# Side-chain replacements in a minibinder against a Thermococcus CBS domain-containing protein

The target was a CBS domain-containing protein from Thermococcus, possibly a single domain of the full protein. The site comprised a loop running from R107 to I110 and a helical stretch from Y119 to T127, together with the loop that follows it.

Target sequence: MSRDRPPKERPKLNILKLSKMPIRLVMEKNFLRLSPDDKIEKLIKELEHQTCAVVTDDDGKLLGLISIDEIINLVIPPSDYILVGLDAIKEAHFDWDRPVSDIMNPRPIILSPNDSLGYALEMMLETGIKQFPVVDKKKTVLGTFSAQSIVRILRVFVR

The starting design was an 89-residue minibinder that met this site with its first and second helices.

Starting sequence: SRPLTPDERDQLINIIENAVANLERNIAALAAARAAGIGDGDYLGRLLMRAIRRNVRFIRRSARRAGELPPALRRRIERAFREADRALN

Folding the sequences together gives this model.
């Protein structure tokens, strides 16, 4: 039997101080990275716990973002296709060999590593966009910020 | 407020473009919900209408700050705002 430990003090949540934190401190650095010629099959196989994938060139420069919005467009038929049957729509929309550059958002909203968390949250709220690449001044991708990033921040205060 | 640098203006235009795309998705989602029988008083209906109103306010404010917009983006905004007005009223 392990000895009882005293309960840990929960760190206090200071919303104002939290809102001033730079994004580089809270961004996800272990993000899914793809080349533009990678196929949708590879995207689907590798996308397990990530909410987005970043598409970069060989130097790590941002080319685009694939979020849930782009993935949904692959599988949801246009509304007027209901009349022609699901099998025809499924065949027309499932091309596993398409390059990811065909479906990516080539001009996503980006964040800088020095942007405040408050700015990023306001951007998320006001635009409705929920995944952002974080890039430096040279357009090199350093990480991603997403709704999951908020959960990771809050987990510090649950324990 | 001070004039935007060229880089700041380009970034704001890009933000507006992405916000307009989200507005268009929300308008389409509200139309689909109504076609499926989900009323405007239901949670999803209220959520989508709130999202549309927030997007419209942000785009309008951001477009004023940006000043001159690419003509194609201006036309896209005007179209989306007409659709949003029809959806909300």
């Amino acid at each position: 039997m392990s000895r009882d430990r005293p309960p840990k003090e929960r760190p206090k949540l200071n919303i104002l101080k939290l809102s001033k934190m730079p994004i580089r401190l809270v961004m996800e650095k272990n993000f899914l990275r793809l080349s533009p010629d990678d196929k949708i099959e590879k995207l689907i196989k590798e996308l397990e716990h990530q909410t987005c994938a970043v598409v970069t060139d060989d130097d790590g420069k941002l080319l685009g973002l694939i979020s849930i919005d782009e993935i949904i467009n692959l599988v949801i038929p246009p509304s007027d296709y209901i009349l022609v049957g699901l099998d025809a729509i499924k065949e027309a929309h499932f091309d596993w060999d398409r390059p990811v550059s065909d479906i990516m958002n080539p001009r996503p909203i980006i964040l800088s590593p020095n942007d405040s968390l408050g700015y990023a949250l306001e951007m998320m709220l006001e635009t409705g966009i929920k995944q952002f690449p974080v890039v430096d001044k040279k357009k090199t991708v350093l990480g991603t910020f997403s709704a999951q990033s908020i959960v990771r921040i809050l987990r510090v205060f649950v324990r | 407020s001070r004039p935007l640098t060229p880089d700041e203006r380009d970034q704001l235009i890009n933000i507006i473009e992405n916000a307009v795309a989200n507005l268009e998705r929300n308008i389409a989602a509200l139309a689909a919900a109504r076609a499926a029988g989900i009323g405007d008083g239901d949670y999803l209906g209220r959520l989508l209408m709130r999202a549309i109103r927030r997007n419209v306010r942000f785009i309008r404010r951001s477009a004023r700050r940006a000043g001159e917009l690419p003509p194609a983006l201006r036309r896209r905004i005007e179209r989306a705002f007409r659709e949003a007005d029809r959806a909300l009223n």

All structures and binding changes described here were computed, and none was measured. Each design was made from, and compared with, the best design so far. Replacements always refer to the binder.

## Design 1

E17->D/R61->Y left predicted affinity about the same. E17, on helix 1, had formed a salt bridge with target R107, and R61, on helix 2, one with target E126. Neither the shorter aspartate nor the uncharged tyrosine kept a steady contact. The binder shifted, and new contacts, including a hydrogen bond from its Q11 to the target I110 backbone, may have compensated. The starting design was retained.

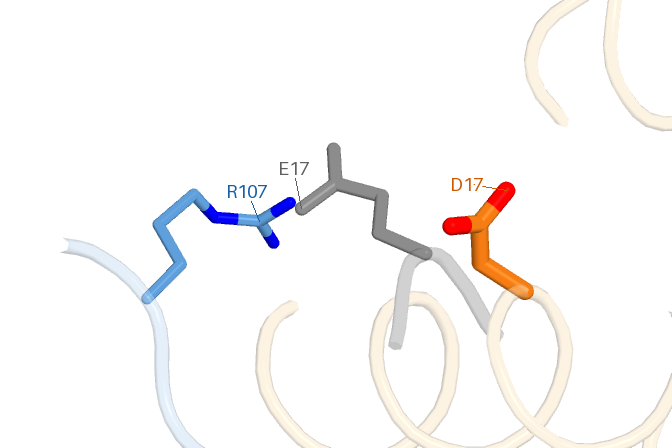
E17->D near target R107, with the old side chain gray, the new one orange and target residues blue. In every panel, a dashed line is a polar contact in that particular model; the text goes by what most predictions agree on, which may be fewer bonds.

## Design 2

D10->E/N14->T, both on helix 1, brought no clear change in predicted binding. The longer E10 formed a salt bridge with target R107, which D10 had only grazed. T14, however, gave up the asparagine's packing on R107 and its hydrogen bond to the target P108 backbone. The pose moved, and these effects perhaps canceled. Neither replacement was kept.

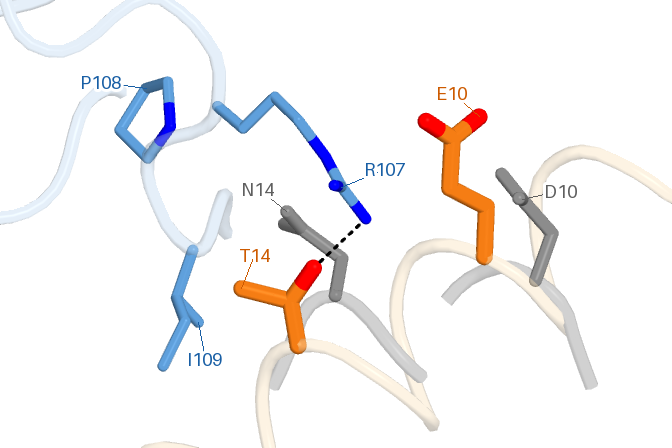
N14->T and D10->E beside target R107, P108 and I109.

## Design 3

I15->N/R25->L gave a large predicted loss and was discarded. On helix 1, I15 had packed against target I109 and M123, and R25 had formed a salt bridge with target D69. The variant could not be placed reliably on the target. A polar amide probably suited the hydrophobic patch poorly, although the lost charge pair may also have mattered.

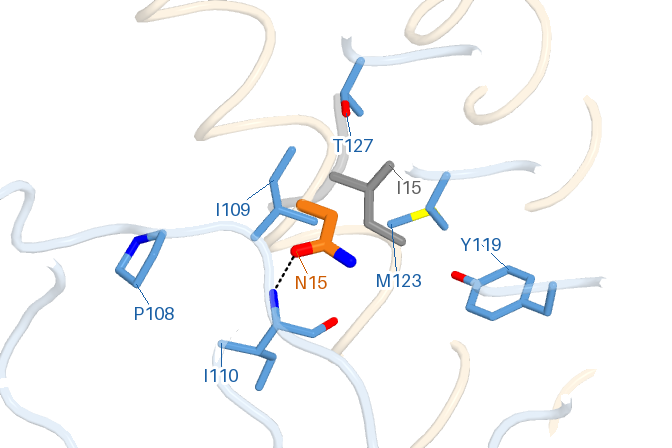
I15->N with target P108, I109, I110, Y119, M123 and T127.

## Design 4

N14->M/P70->S was computed to be favorable and became the best design so far. M14 still lay against target R107 but lacked the hydrogen bond to the P108 backbone. Position 70, in a binder loop, made no steady contact before or after. In the shifted pose, binder Q11 engaged target I109 and I110, and binder N18 packed on target T127, while the salt bridge from binder E17 was lost. Similar shifts had brought no predicted gain in designs 1 and 2, so the contacts did not explain this one.

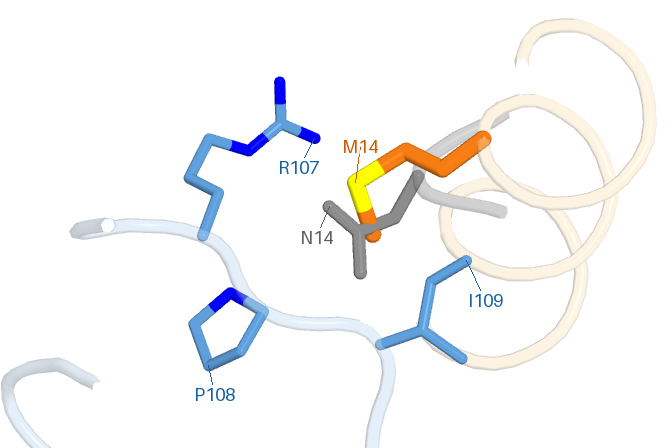
N14->M alongside target R107, P108 and I109.

## Design 5

Q11->Y/F58->L was predicted to diminish binding sharply. Q11 had packed on target I109 and hydrogen-bonded to the I110 backbone, while F58, on helix 2, had covered target E122, M123 and E126. No dependable binding pose emerged. Tyrosine may have been too bulky beside the loop, or leucine too small to substitute for the aromatic ring. The pair was dropped.

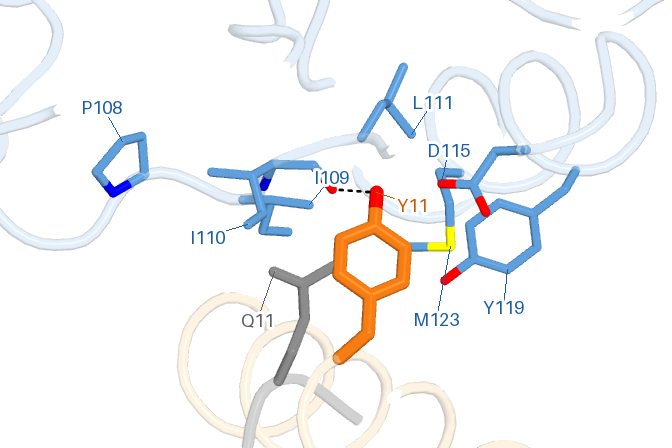
Q11->Y among target P108, I109, I110, L111, D115, Y119 and M123.

## Design 6

With A19->L/R25->M, predicted affinity decreased greatly, and design 4 remained the best design so far. Both helix 1 residues had been marginal contacts, A19 with target E126 and T127, and R25 with T127. Such slight contacts did little to explain why the variant's placement became uncertain. One possibility was that leucine needed more room than the alanine position offered.

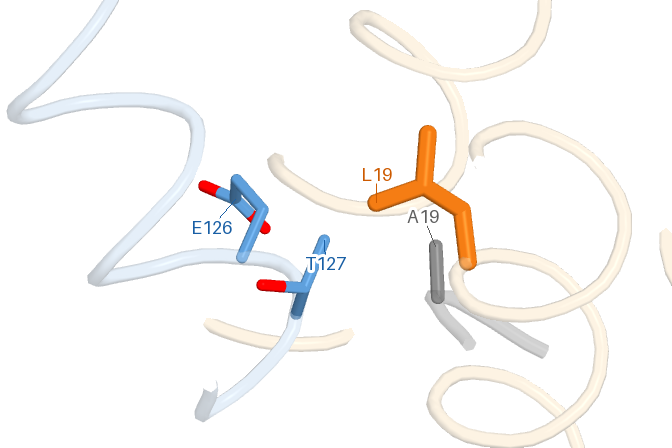
A19->L next to target E126 and T127.

## Design 7

I15->N/R61->H produced a far poorer predicted binder, which was set aside. The replacements removed the isoleucine that rested on target I109 and M123 and the arginine now paired with target E122, leaving no reliable pose. Histidine is shorter than arginine and mostly uncharged. Still, the recurrence of I15->N from design 3 pointed toward lost hydrophobic packing as a shared cause.

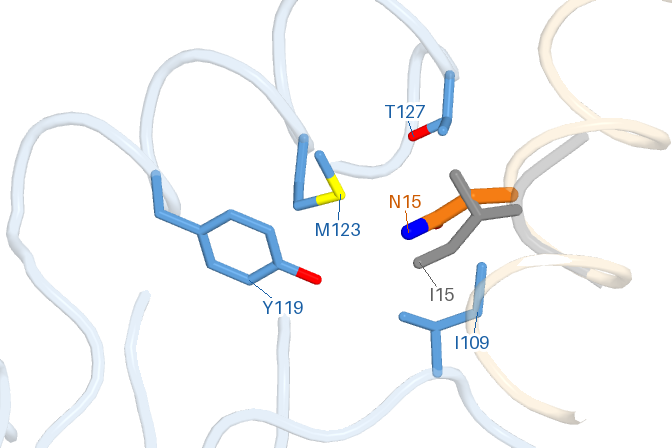
I15->N, laid onto the earlier design's pose, with target I109, Y119, M123 and T127.

## Design 8

Q11->E/R61->A was computed to be strongly unfavorable and was not kept. The variant's position on the target was unresolved. Unlike glutamine, charged glutamate cannot donate a hydrogen bond, which may have disrupted the contact with the target I110 backbone. Alanine could not maintain the salt bridge to target E122. R61 had been replaceable in design 1, but in another pose, so either change could have been responsible.

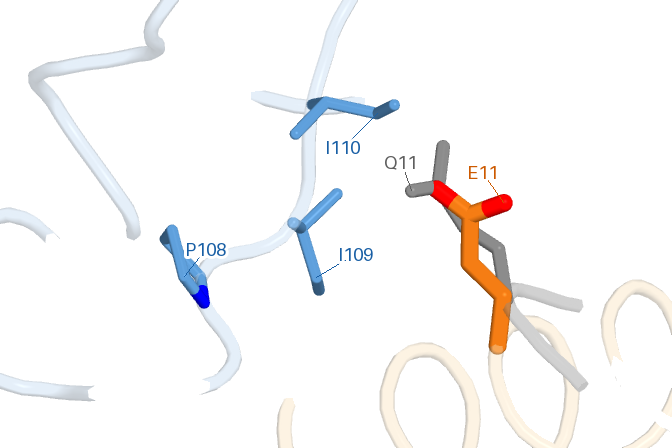
Q11->E beside target P108, I109 and I110.

## Design 9

N22->L/R54->K led to a predicted loss and was not carried forward. On helix 1, L22 preserved packing on target E126 and T127 but could not make the asparagine's hydrogen bonds to the L125 and E126 backbone. On helix 2, R54 had packed on L125 and E126 and formed a salt bridge with the latter, whereas K54 scarcely reached E126. Positive charge alone apparently did not reproduce the arginine's contacts.

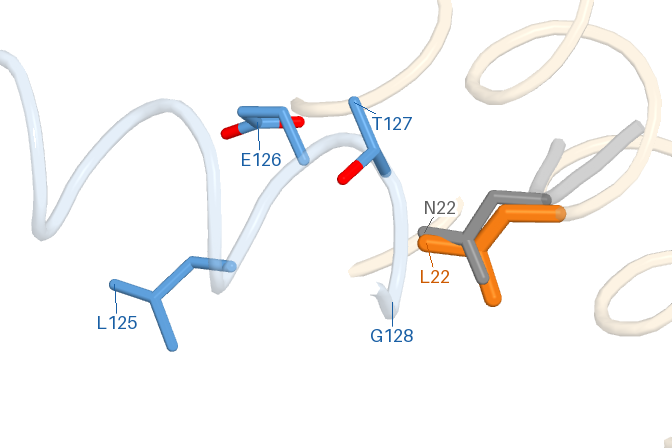
N22->L with target L125, E126, T127 and G128.

## Design 10

M14->N/N18->H was predicted to boost binding and became the best design so far. The restored N14 packed on target R107 and added a hydrogen bond to its backbone. H18 kept the asparagine's contacts with target T127 and I129 and also reached I109, and binder E17 regained its salt bridge with R107. The ring plausibly filled the space between the target's loop and helix more fully, though neither replacement was tested alone.

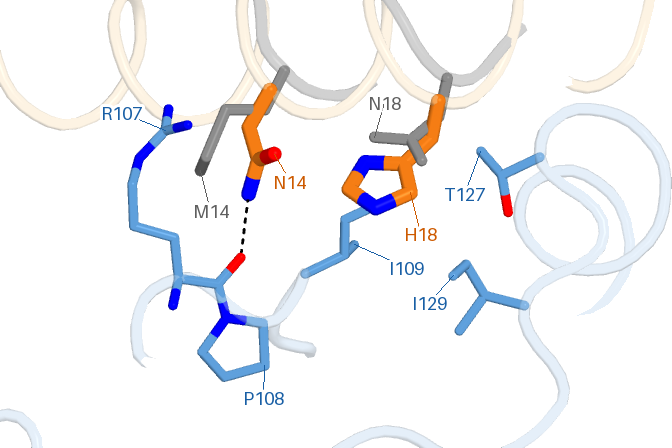
N18->H and M14->N with target R107, P108, I109, T127 and I129.

## Design 11

For E17->Q/N22->D, the result was a large predicted loss, so design 10 was retained. Neutral Q17 only brushed target R107, where glutamate had formed a salt bridge. D22 kept packing on target T127 but lost the hydrogen bonds to the L125 and E126 backbone, and binder N55 lost its hydrogen bond to E126. Aspartate lacks the amide donor and may have been repelled by E126, which was consistent with a need for a neutral donor at position 22.

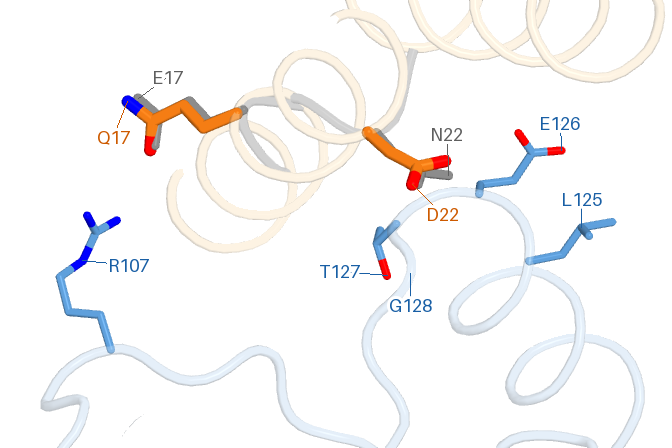
N22->D and E17->Q with target R107, L125, E126, T127 and G128.

## Design 12

Predicted affinity increased with Q11->N/S62->E, which became the best design so far. The shorter N11 kept the hydrogen bond to the target I110 backbone and packed on I110 instead of I109. On helix 2, E62 hydrogen-bonded to target Y119, where serine had made no steady contact. Binder R65 also bonded to Y119, and binder N14 engaged target R107 and I109 more fully. Together these additions seemed to outweigh lost contacts with target M123 and the L125 and T127 backbone.

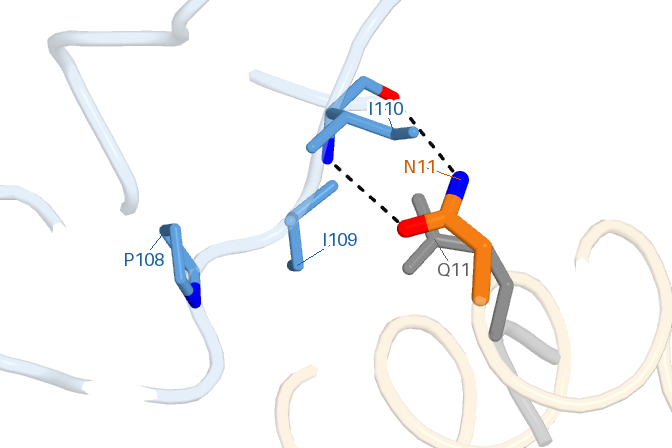
Q11->N near target P108, I109 and I110.

## Design 13

I15->D/F58->K was a much poorer predicted binder and was discarded. Charged groups took the place of the isoleucine on target I109 and M123 and the phenylalanine on target E122 and E126, and no trustworthy pose remained. Lysine might have paired with those glutamates, but it lacks the ring's broad packing surface. Burying aspartate against hydrophobic residues was probably costly, in line with the earlier polar replacements of I15.

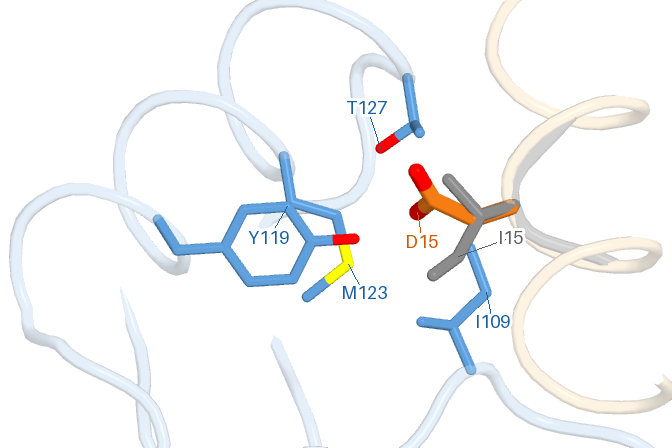
I15->D, laid onto the earlier design's pose, with target I109, Y119, M123 and T127.

## Design 14

D10->T/E62->F was computed to be unfavorable, leaving design 12 in place. D10 had by now acquired a salt bridge and a backbone hydrogen bond with target R107, which T10 hardly contacted. F62 packed on target Y119 and M123 but gave up the hydrogen bond to Y119. Binder R65 and N14 also lost hydrogen bonds to Y119 and R107, respectively. The added hydrophobic contact apparently did not repay these polar losses.

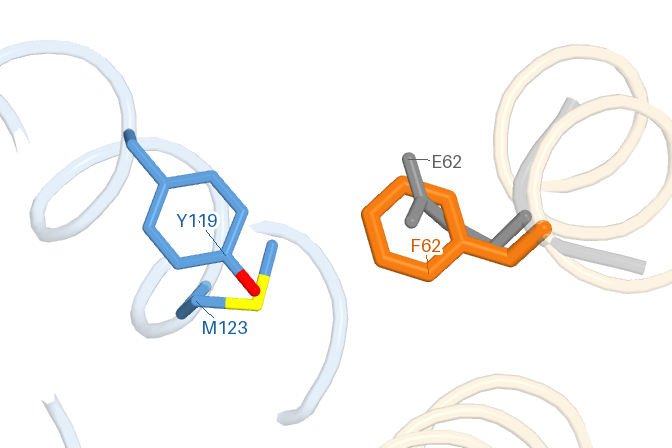
E62->F beside target Y119 and M123.

## Design 15

H18->Y/N55->F was predicted to diminish binding severely and was not kept. Y18 touched the same target residues as histidine, namely I109, T127 and I129. On helix 2, F55 exchanged a hydrogen bond to target E126 for packing, and binder N22 lost its packing on E126 and T127. The larger rings may have crowded this region, or the glutamate may have missed its polar partner.

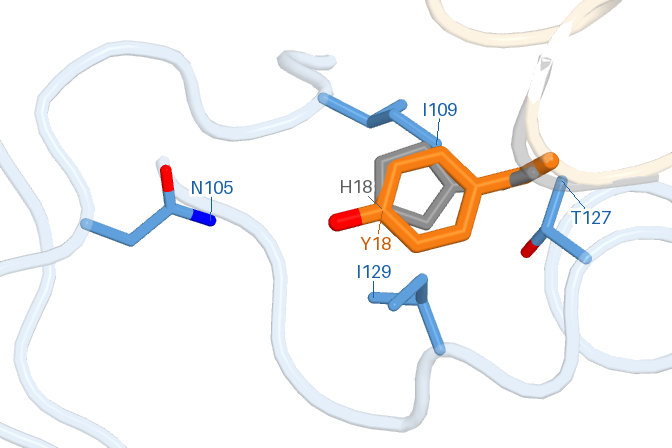
H18->Y with target N105, I109, T127 and I129.

## What the predictions favored

Design 12 was the best overall and a far better predicted binder than the start, from which it differed by Q11->N/N18->H/S62->E/P70->S.

Final sequence: SRPLTPDERDNLINIIEHAVANLERNIAALAAARAAGIGDGDYLGRLLMRAIRRNVRFIRREARRAGELSPALRRRIERAFREADRALN

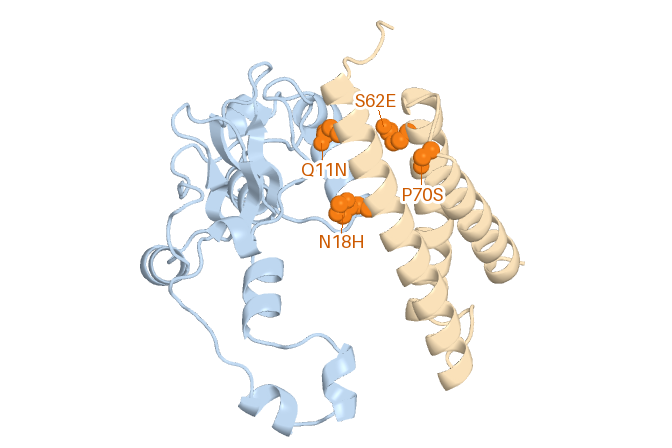
The whole final complex, with the target pale blue, the binder pale orange and side chains that differ from the start as orange spheres.

Because replacements came in pairs, preferences at single positions remained inferences. The predictions favored a hydrophobic center, with binder I15 on target I109 and M123, flanked by the rings of H18 on target I109, T127 and I129 and F58 on target E122 and E126. Along the target's loop, they favored acidic binder residues at 10 and 17 for R107, and neutral amides at 11 and 14 for the backbone. Binder D7 added a salt bridge to target K139.

Along the target's helix, the favored binder offered N22 and N55 as hydrogen-bonding partners for E126, R54 and R61 to pair with E126 and E122, and E62 and R65 to bond with Y119. The changes to avoid, judging by the predicted losses, were polar or charged residues at 15, loss of the ring at 58, added bulk at 19, and removal of the amides at 11, 22 and 55.